The target is a DUF5615 domain-containing protein from Archaea, and the sequence used here may be a single domain of it. Its binding site combines helices, a strand and loops, with hydrophobic side chains bordered by charged ones.

Target sequence: MILDIILDVNIPKKVKKMNNGTRVLHIGDVDTTMSDDDILHITSKFNSLIVTHDRKLALRASKKYRALYLKRNLSAQQIATCLDRNKKILKHASLFCSAEDCSNCS

Starting nanobody (VHH): EVQLVESGGGLVQAGGSLGLSCSASGLDFDINIMGWYRQAPGKQREFVARILGDSVTKYADTVKGRFTISRDNAKNTVYLQMNSLKPEDTAVYYCSSKDVFDNQYWGQGTLVTVSS

Predicted starting complex, target first:
Amino acid sequence: MILDIILDVNIPKKVKKMNNGTRVLHIGDVDTTMSDDDILHITSKFNSLIVTHDRKLALRASKKYRALYLKRNLSAQQIATCLDRNKKILKHASLFCSAEDCSNCS
Amino acid sequence: EVQLVESGGGLVQAGGSLGLSCSASGLDFDINIMGWYRQAPGKQREFVARILGDSVTKYADTVKGRFTISRDNAKNTVYLQMNSLKPEDTAVYYCSSKDVFDNQYWGQGTLVTVSS
């Protein structure tokens, strides 16, 4: 039983509904003011990919866990497409990923 | 089938304490957001507390410092310890669960009455 993706508060909640078959938690469903320490604790507990517009959080998470940094100007549909395109790579290849233009993870 | 069963409600004097529990079945208890809501007569149901994982919690401002949510994953049970109770805490208390697909489930509720 796996929680695949954790969406930080700054990611639109609609993205949860656009990822069929993927188990997604949005931090805003728990606490919109959740501290970075608690976010990292939950990420560790469920061995999830953290997705955020906060580069500092993503870099900190990537010391041990998978993290995806995204630009703030992406729509929910662009984010969902980006996650679908990159989910195999993010599971296997890299602790830190930046998909600023959502073409690939670098 | 998801079932949430609350217990522990009753009558208590202002300033007193009461513990509620909610037994859950038919769901992925560990990864679901577990919580408590309450509804006073003539009012809308309002958020009280929620918990994710073993220790990540959120409380309504009106109960912060007085109420504590906790969980026991071995028993699939979530708890609400209510201290320093006030007449304003009188309500039907509902256990809730939200799964990773955004489905929300509710118990039937347990009545807490706080008399002055």

Residues are numbered sequentially along each chain, not by an antibody scheme. The nanobody began with CDR1 near the target's M1 and F46, CDR2 across V30 and I42, and CDR3 beside K16, R23 and D29. This design was the first lead. Every structure, and every rise, fall or tie in binding, was estimated by computation rather than measured.

## Variant 1: D54S

The binder's D54, in CDR2, hydrogen-bonded to the target's H41. Serine in its place gave a large predicted loss. The model could not place the nanobody reliably, perhaps because serine lacks the reach and negative charge of aspartate.

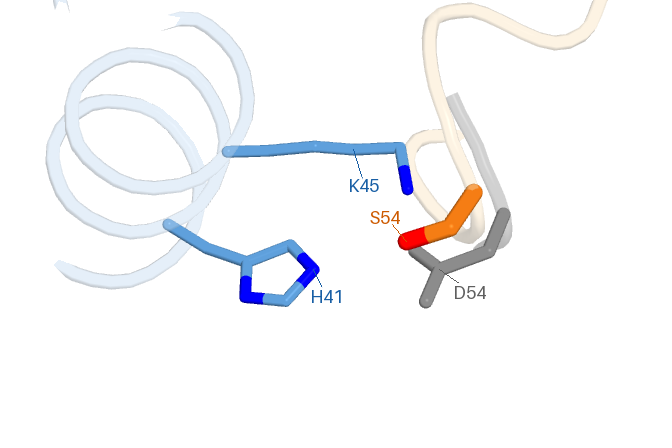
D54S overlaid on the earlier pose near H41 and K45, with the old side chain gray, the new one orange and target residues blue. Throughout, dashed lines are the polar contacts of just the one model drawn; the discussion ignores those that don't recur across predictions.

## Variant 2: K98I

In CDR3, K98 formed a salt bridge with the target's D29. With isoleucine there, the nanobody was predicted to bind far more weakly. No dependable pose emerged, plausibly because D29 had lost its positive partner.

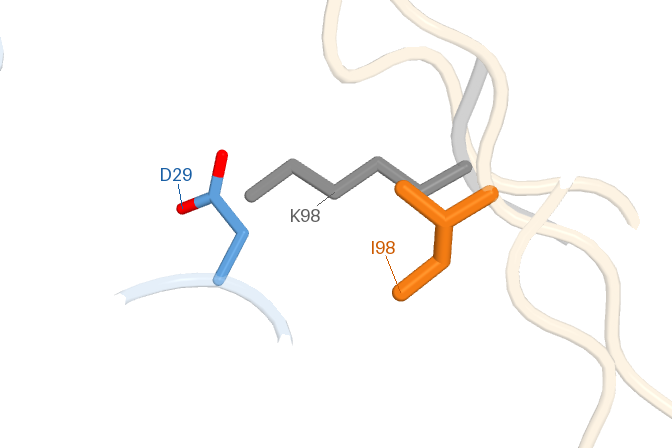
K98I beside the target's D29.

## Variant 3: D54H

Histidine next replaced D54, the partner of the target's H41. The modelled interface deteriorated sharply, leaving the pose uncertain. Histidine can hydrogen-bond but, like serine, offers no negative charge to a surface bearing H41 and K45.

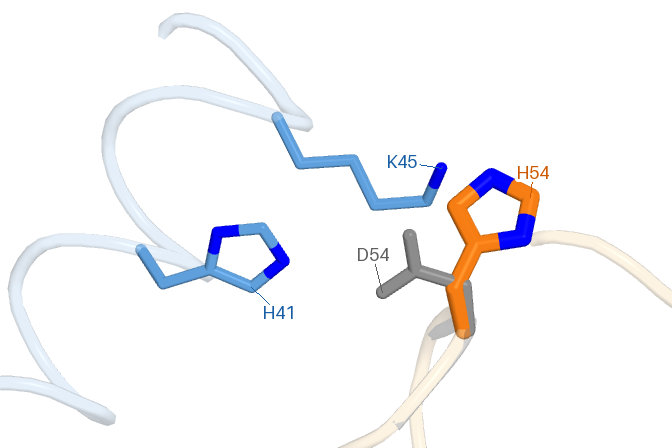
D54H overlaid on the earlier pose near the target's H41 and K45.

## Variant 4: G53P

G53, in CDR2, only grazed the target's I42, K45 and F46. Proline was predicted to diminish binding greatly. No clear complex formed, possibly because its ring restricted the loop's backbone.

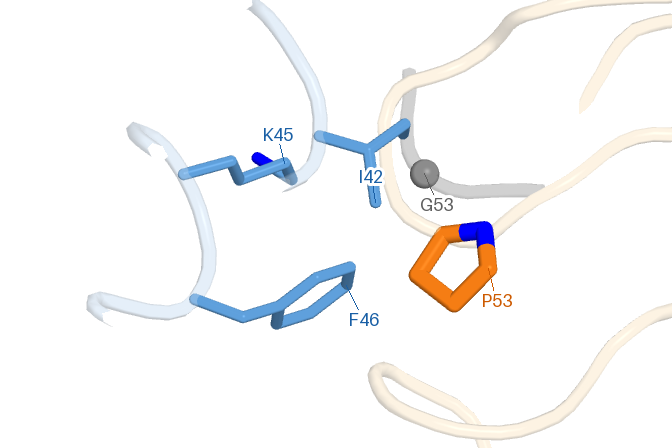
G53P overlaid on the earlier pose near the target's I42, K45 and F46.

## Variant 5: G53Q

The same glycine, at the edge of that patch, became glutamine. By the model, this variant was much less likely to bind. Its pose was unresolved, so contacts cannot explain why, though a long neutral side chain may fit poorly here.

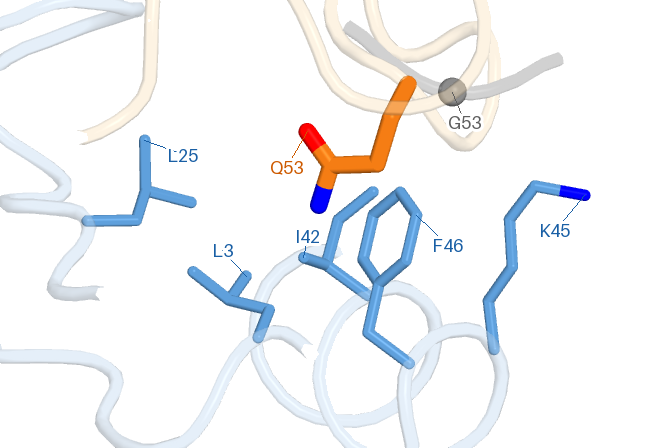
G53Q overlaid on the earlier pose near the target's I42, K45 and F46.

## Variant 6: I31D

I31, in CDR1, rested against the target's M1 and F46. Changing it to aspartate brought a large predicted loss and no trustworthy pose. Burying a charge against these hydrophobic residues was probably costly.

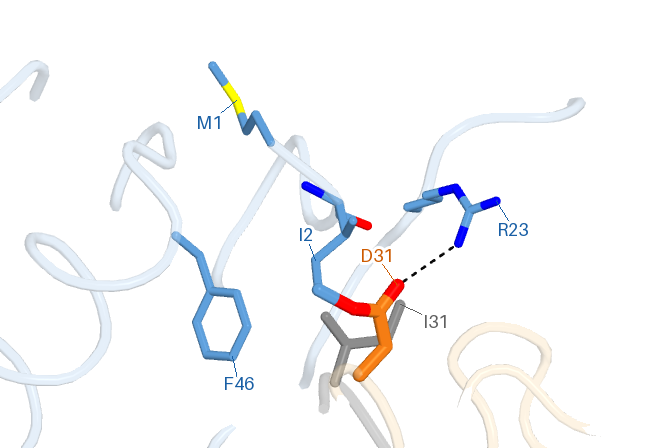
I31D beside the target's M1, R23 and F46.

## Variant 7: I31E, I33D, T57Y and V100W

Before these changes, I31 touched the target's M1 and F46, and I33 lay on L25, D29 and V30. T57 brushed D31, and V100 met R23. The modelled interface deteriorated severely, with no settled pose. Acids on hydrophobic surfaces could have been responsible, as could the added aromatic bulk, but no single change can be blamed.

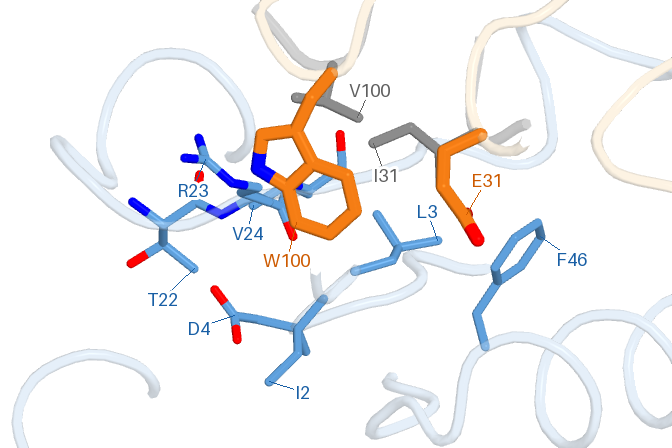
V100W and I31E overlaid on the earlier pose near the target's R23, V24 and F46.

## Variant 8: I31L, R50G, L52K and D54G

Besides I31 on the target's M1 and F46 and D54 on H41, this variant altered R50, which hydrogen-bonded to the backbone of V30, and L52, which nestled against L25, V30 and I42. It was predicted to bind far more weakly. The model found no convincing arrangement, perhaps because hydrogen bonds were removed just as a charge entered the hydrophobic center.

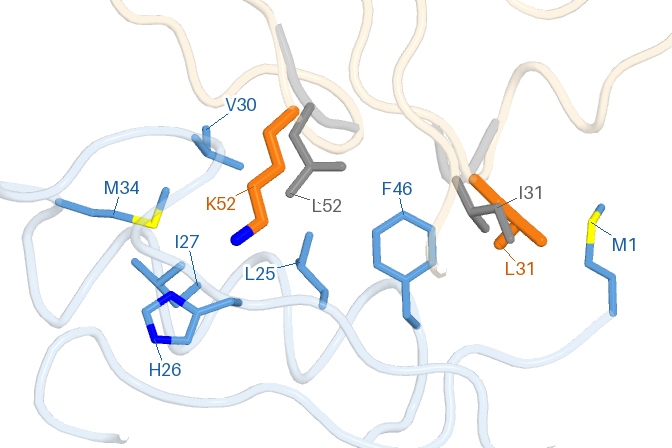
I31L and L52K overlaid on the earlier pose near the target's M1, L25, V30 and F46.

## Variant 9: S55V

S55, in CDR2, made only glancing contact with the target's H41. Valine left predicted binding essentially unchanged. It leaned on H41, and the binder's L52 reached F46, but these additions apparently counted for little. The starting design remained the current lead.

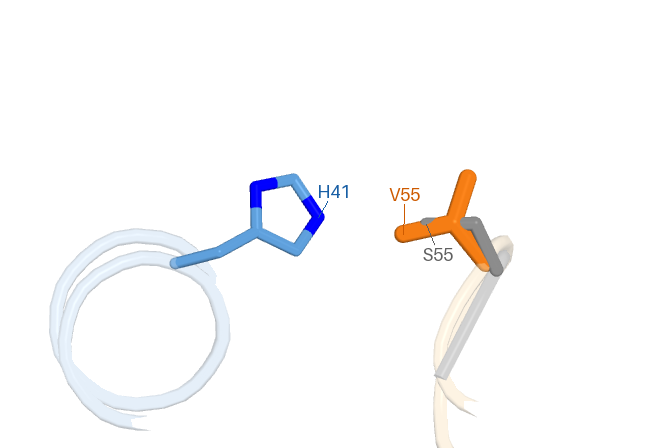
S55V beside the target's H41.

## Variant 10: V100A

V100, in CDR3, lay against the target's R23. Trimming it to alanine produced a large predicted gain, and this variant became the current lead.

A100 kept the R23 contact and formed a backbone-to-backbone hydrogen bond with V24, in a target strand. The binder's F101 also reached G21, K98 settled against D29, and L52 met F46. The smaller side chain probably let CDR3 approach closely enough for the backbones to pair.

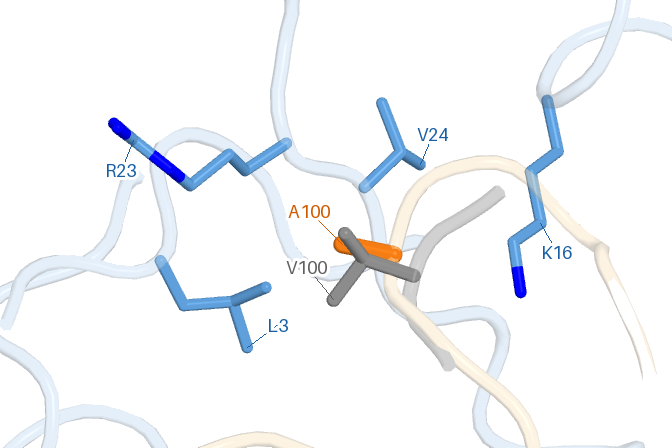
V100A beside the target's K16, R23 and V24.

## Variant 11: F101I

In the current lead, F101 of CDR3 covered the target's G21 and R23. Isoleucine made binding much less likely, by the model, and the pose was indeterminate. A flat ring can lie along a glycine or an arginine in a way that a branched side chain probably could not.

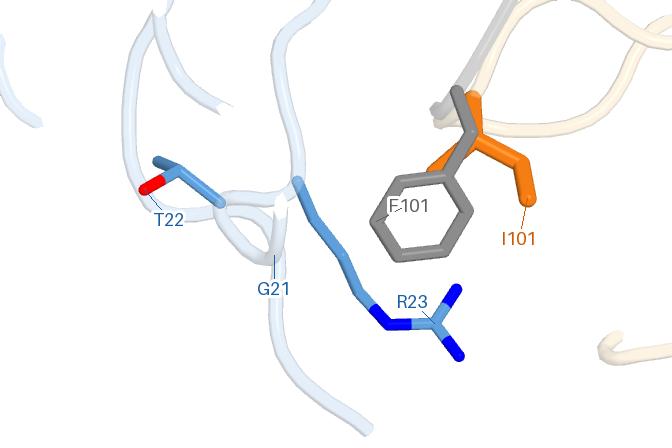
F101I beside the target's G21, T22 and R23.

## Variant 12: D102W

D102, in CDR3, formed salt bridges with the target's K16 and K17, although it also sat near the like-charged D29. Tryptophan was predicted to diminish binding drastically. No reliable complex remained, suggesting that losing the lysine pairing, or adding bulk, outweighed any relief from repulsion.

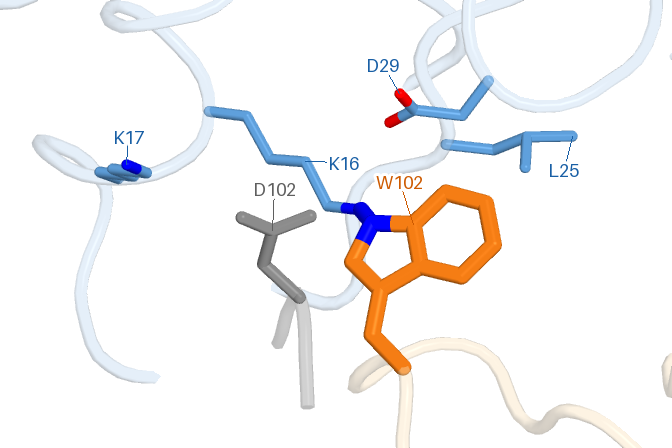
D102W beside the target's K16, K17 and D29.

## Variant 13: D54W

D54 now touched the target's K45 as well as bonding to H41. Tryptophan there caused a large predicted loss, again without a credible pose. Small, medium and large replacements had fared alike, pointing to the missing charge more than to size.

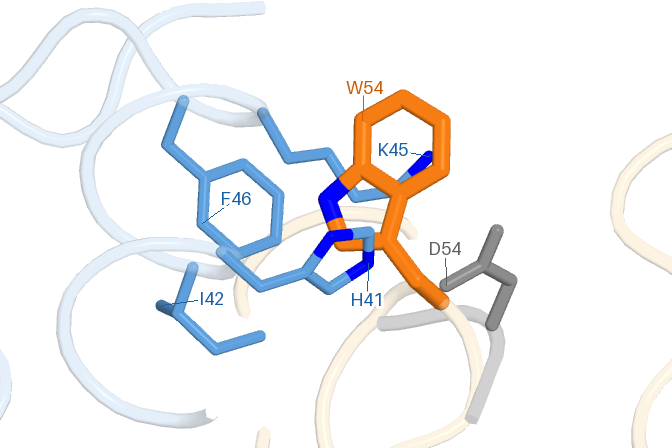
D54W overlaid on the earlier pose near the target's H41 and K45.

## Variant 14: R50Y, G53R, D54H and K58R

All these changes lay in CDR2. R50 bonded to the backbone of the target's D29 and V30, G53 skimmed I42, K45 and F46, D54 met H41 and K45, and K58 formed a salt bridge with D31. The variant was predicted to bind far more weakly and could not be placed with confidence. D54H alone had been damaging in the starting design, and arginine near K45 may have added repulsion.

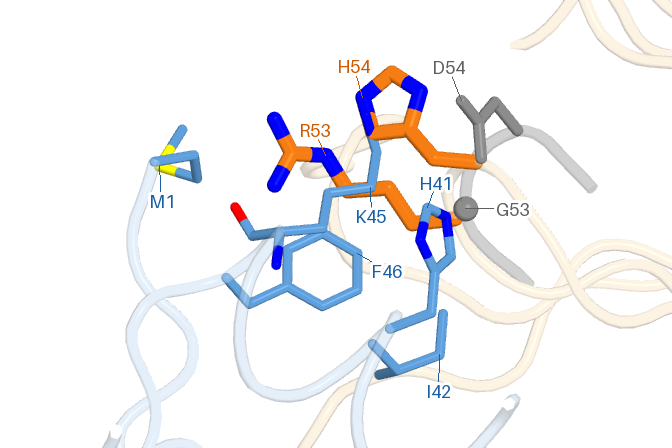
G53R and D54H overlaid on the earlier pose near the target's H41, K45 and F46.

## Variant 15: K58S

Here K58, the salt-bridge partner of the target's D31, was shortened to serine. The result was a predicted loss, though a milder one than the preceding losses. S58 still touched D31, so the missing charge pair was the likely cause.

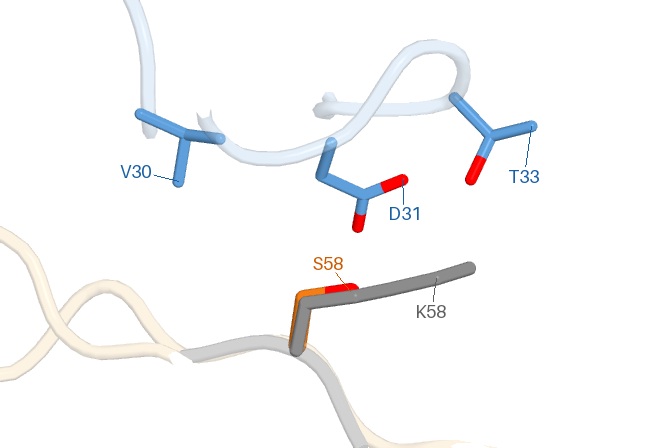
K58S beside the target's V30, D31 and T33.

## Variant 16: F101N

Asparagine replaced the F101 ring that lay over the target's G21 and R23. The modelled interface deteriorated greatly, and no firm pose was found. Since isoleucine had fared similarly, the broad aromatic face seemed to matter more than hydrophobicity alone.

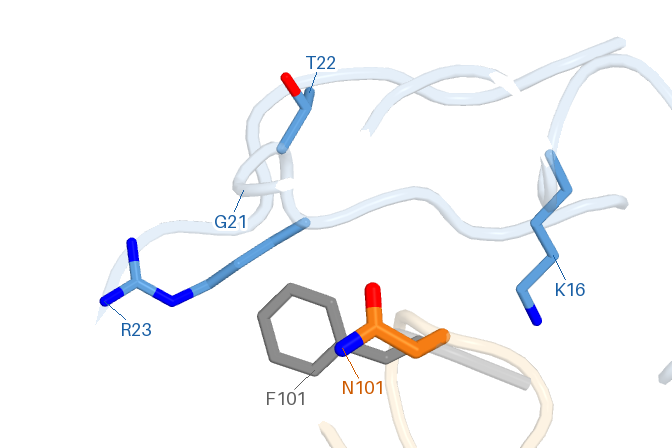
F101N overlaid on the earlier pose near the target's G21, T22 and R23.

## Variant 17: L52F

L52, in CDR2, sat among the target's L25, V30, I42 and F46. Phenylalanine was predicted to boost binding, and this variant, which retained V100A, became the current lead. F52 kept those contacts and extended to L3, probably filling the hydrophobic patch more completely.

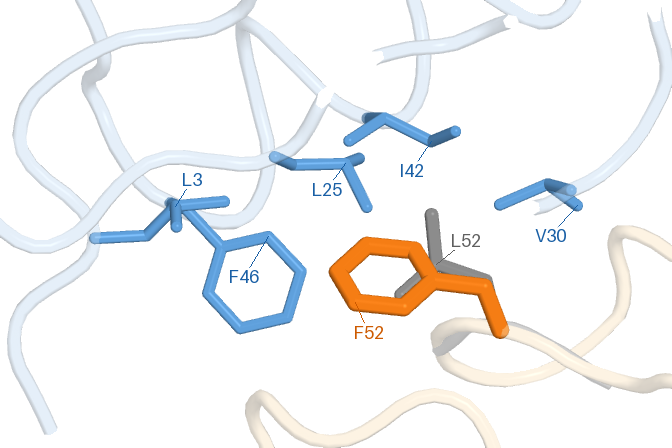
L52F among the target's L3, L25, V30, I42 and F46.

## Variant 18: D28E, D30E, G53D and V56I

In CDR1, D28 and D30 both touched the target's M1. In CDR2, G53 grazed K45, while V56 lay against M34, D38 and I42. With all these changes, the nanobody was predicted to bind more tightly, and the variant became the current lead.

E28 formed a salt bridge with the target's R23, and D53 formed another with K45. E30 only brushed M1 and F46, I56 retained just the I42 contact, and D54 lost its hydrogen bond to H41. The new charge pairs may have outweighed these losses, although no change was tested alone. Evidently position 53 could accept a side chain, and the H41 bond was dispensable in this setting.

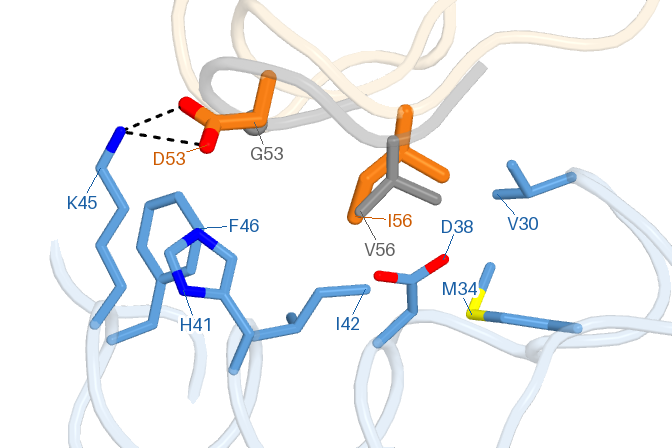
V56I and G53D beside the target's M34, D38, I42 and K45.

## The final design

Variant 18 was the best overall, carrying D28E, D30E, L52F, G53D, V56I and V100A. It showed a large predicted gain over the start, and its interface was modelled with confidence.

Final sequence: EVQLVESGGGLVQAGGSLGLSCSASGLEFEINIMGWYRQAPGKQREFVARIFDDSITKYADTVKGRFTISRDNAKNTVYLQMNSLKPEDTAVYYCSSKDAFDNQYWGQGTLVTVSS

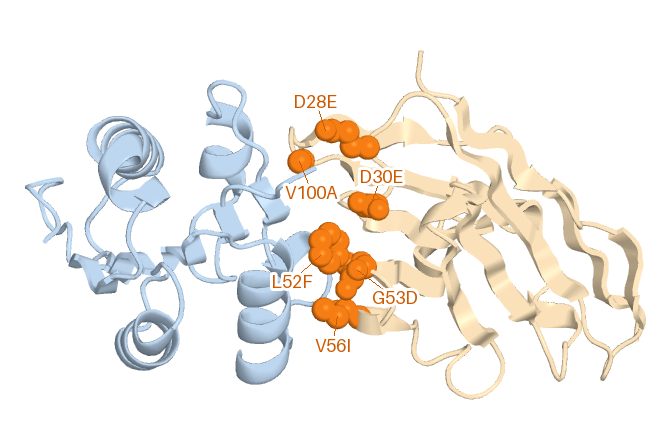
The final complex, with the target pale blue, the binder pale orange and side chains that differ from the start as orange spheres.

## What this target wants from a binder

The predictions favor a hydrophobic center, with the binder's F52 filling the patch around the target's L25, V30, I42 and F46, flanked by I31 and I33. In CDR3, they favor a small residue at 100, allowing backbone pairing with the target's V24, beside an aromatic ring at 101 over G21 to R23.

Around this center, they favor complementary charges: the binder's K98 facing D29, K58 facing D31, and acids at 54 near H41 and K45 and at 102 near K16 and K17. Acids at 28 and 53, facing R23 and K45, were supported only as part of a group. R50 bonded to the target's backbone but was never changed alone.

The predictions argue against putting charge on the hydrophobic surfaces, proline or glutamine at 53, and losing the ring at 101 or the charges at 54, 58, 98 and 102.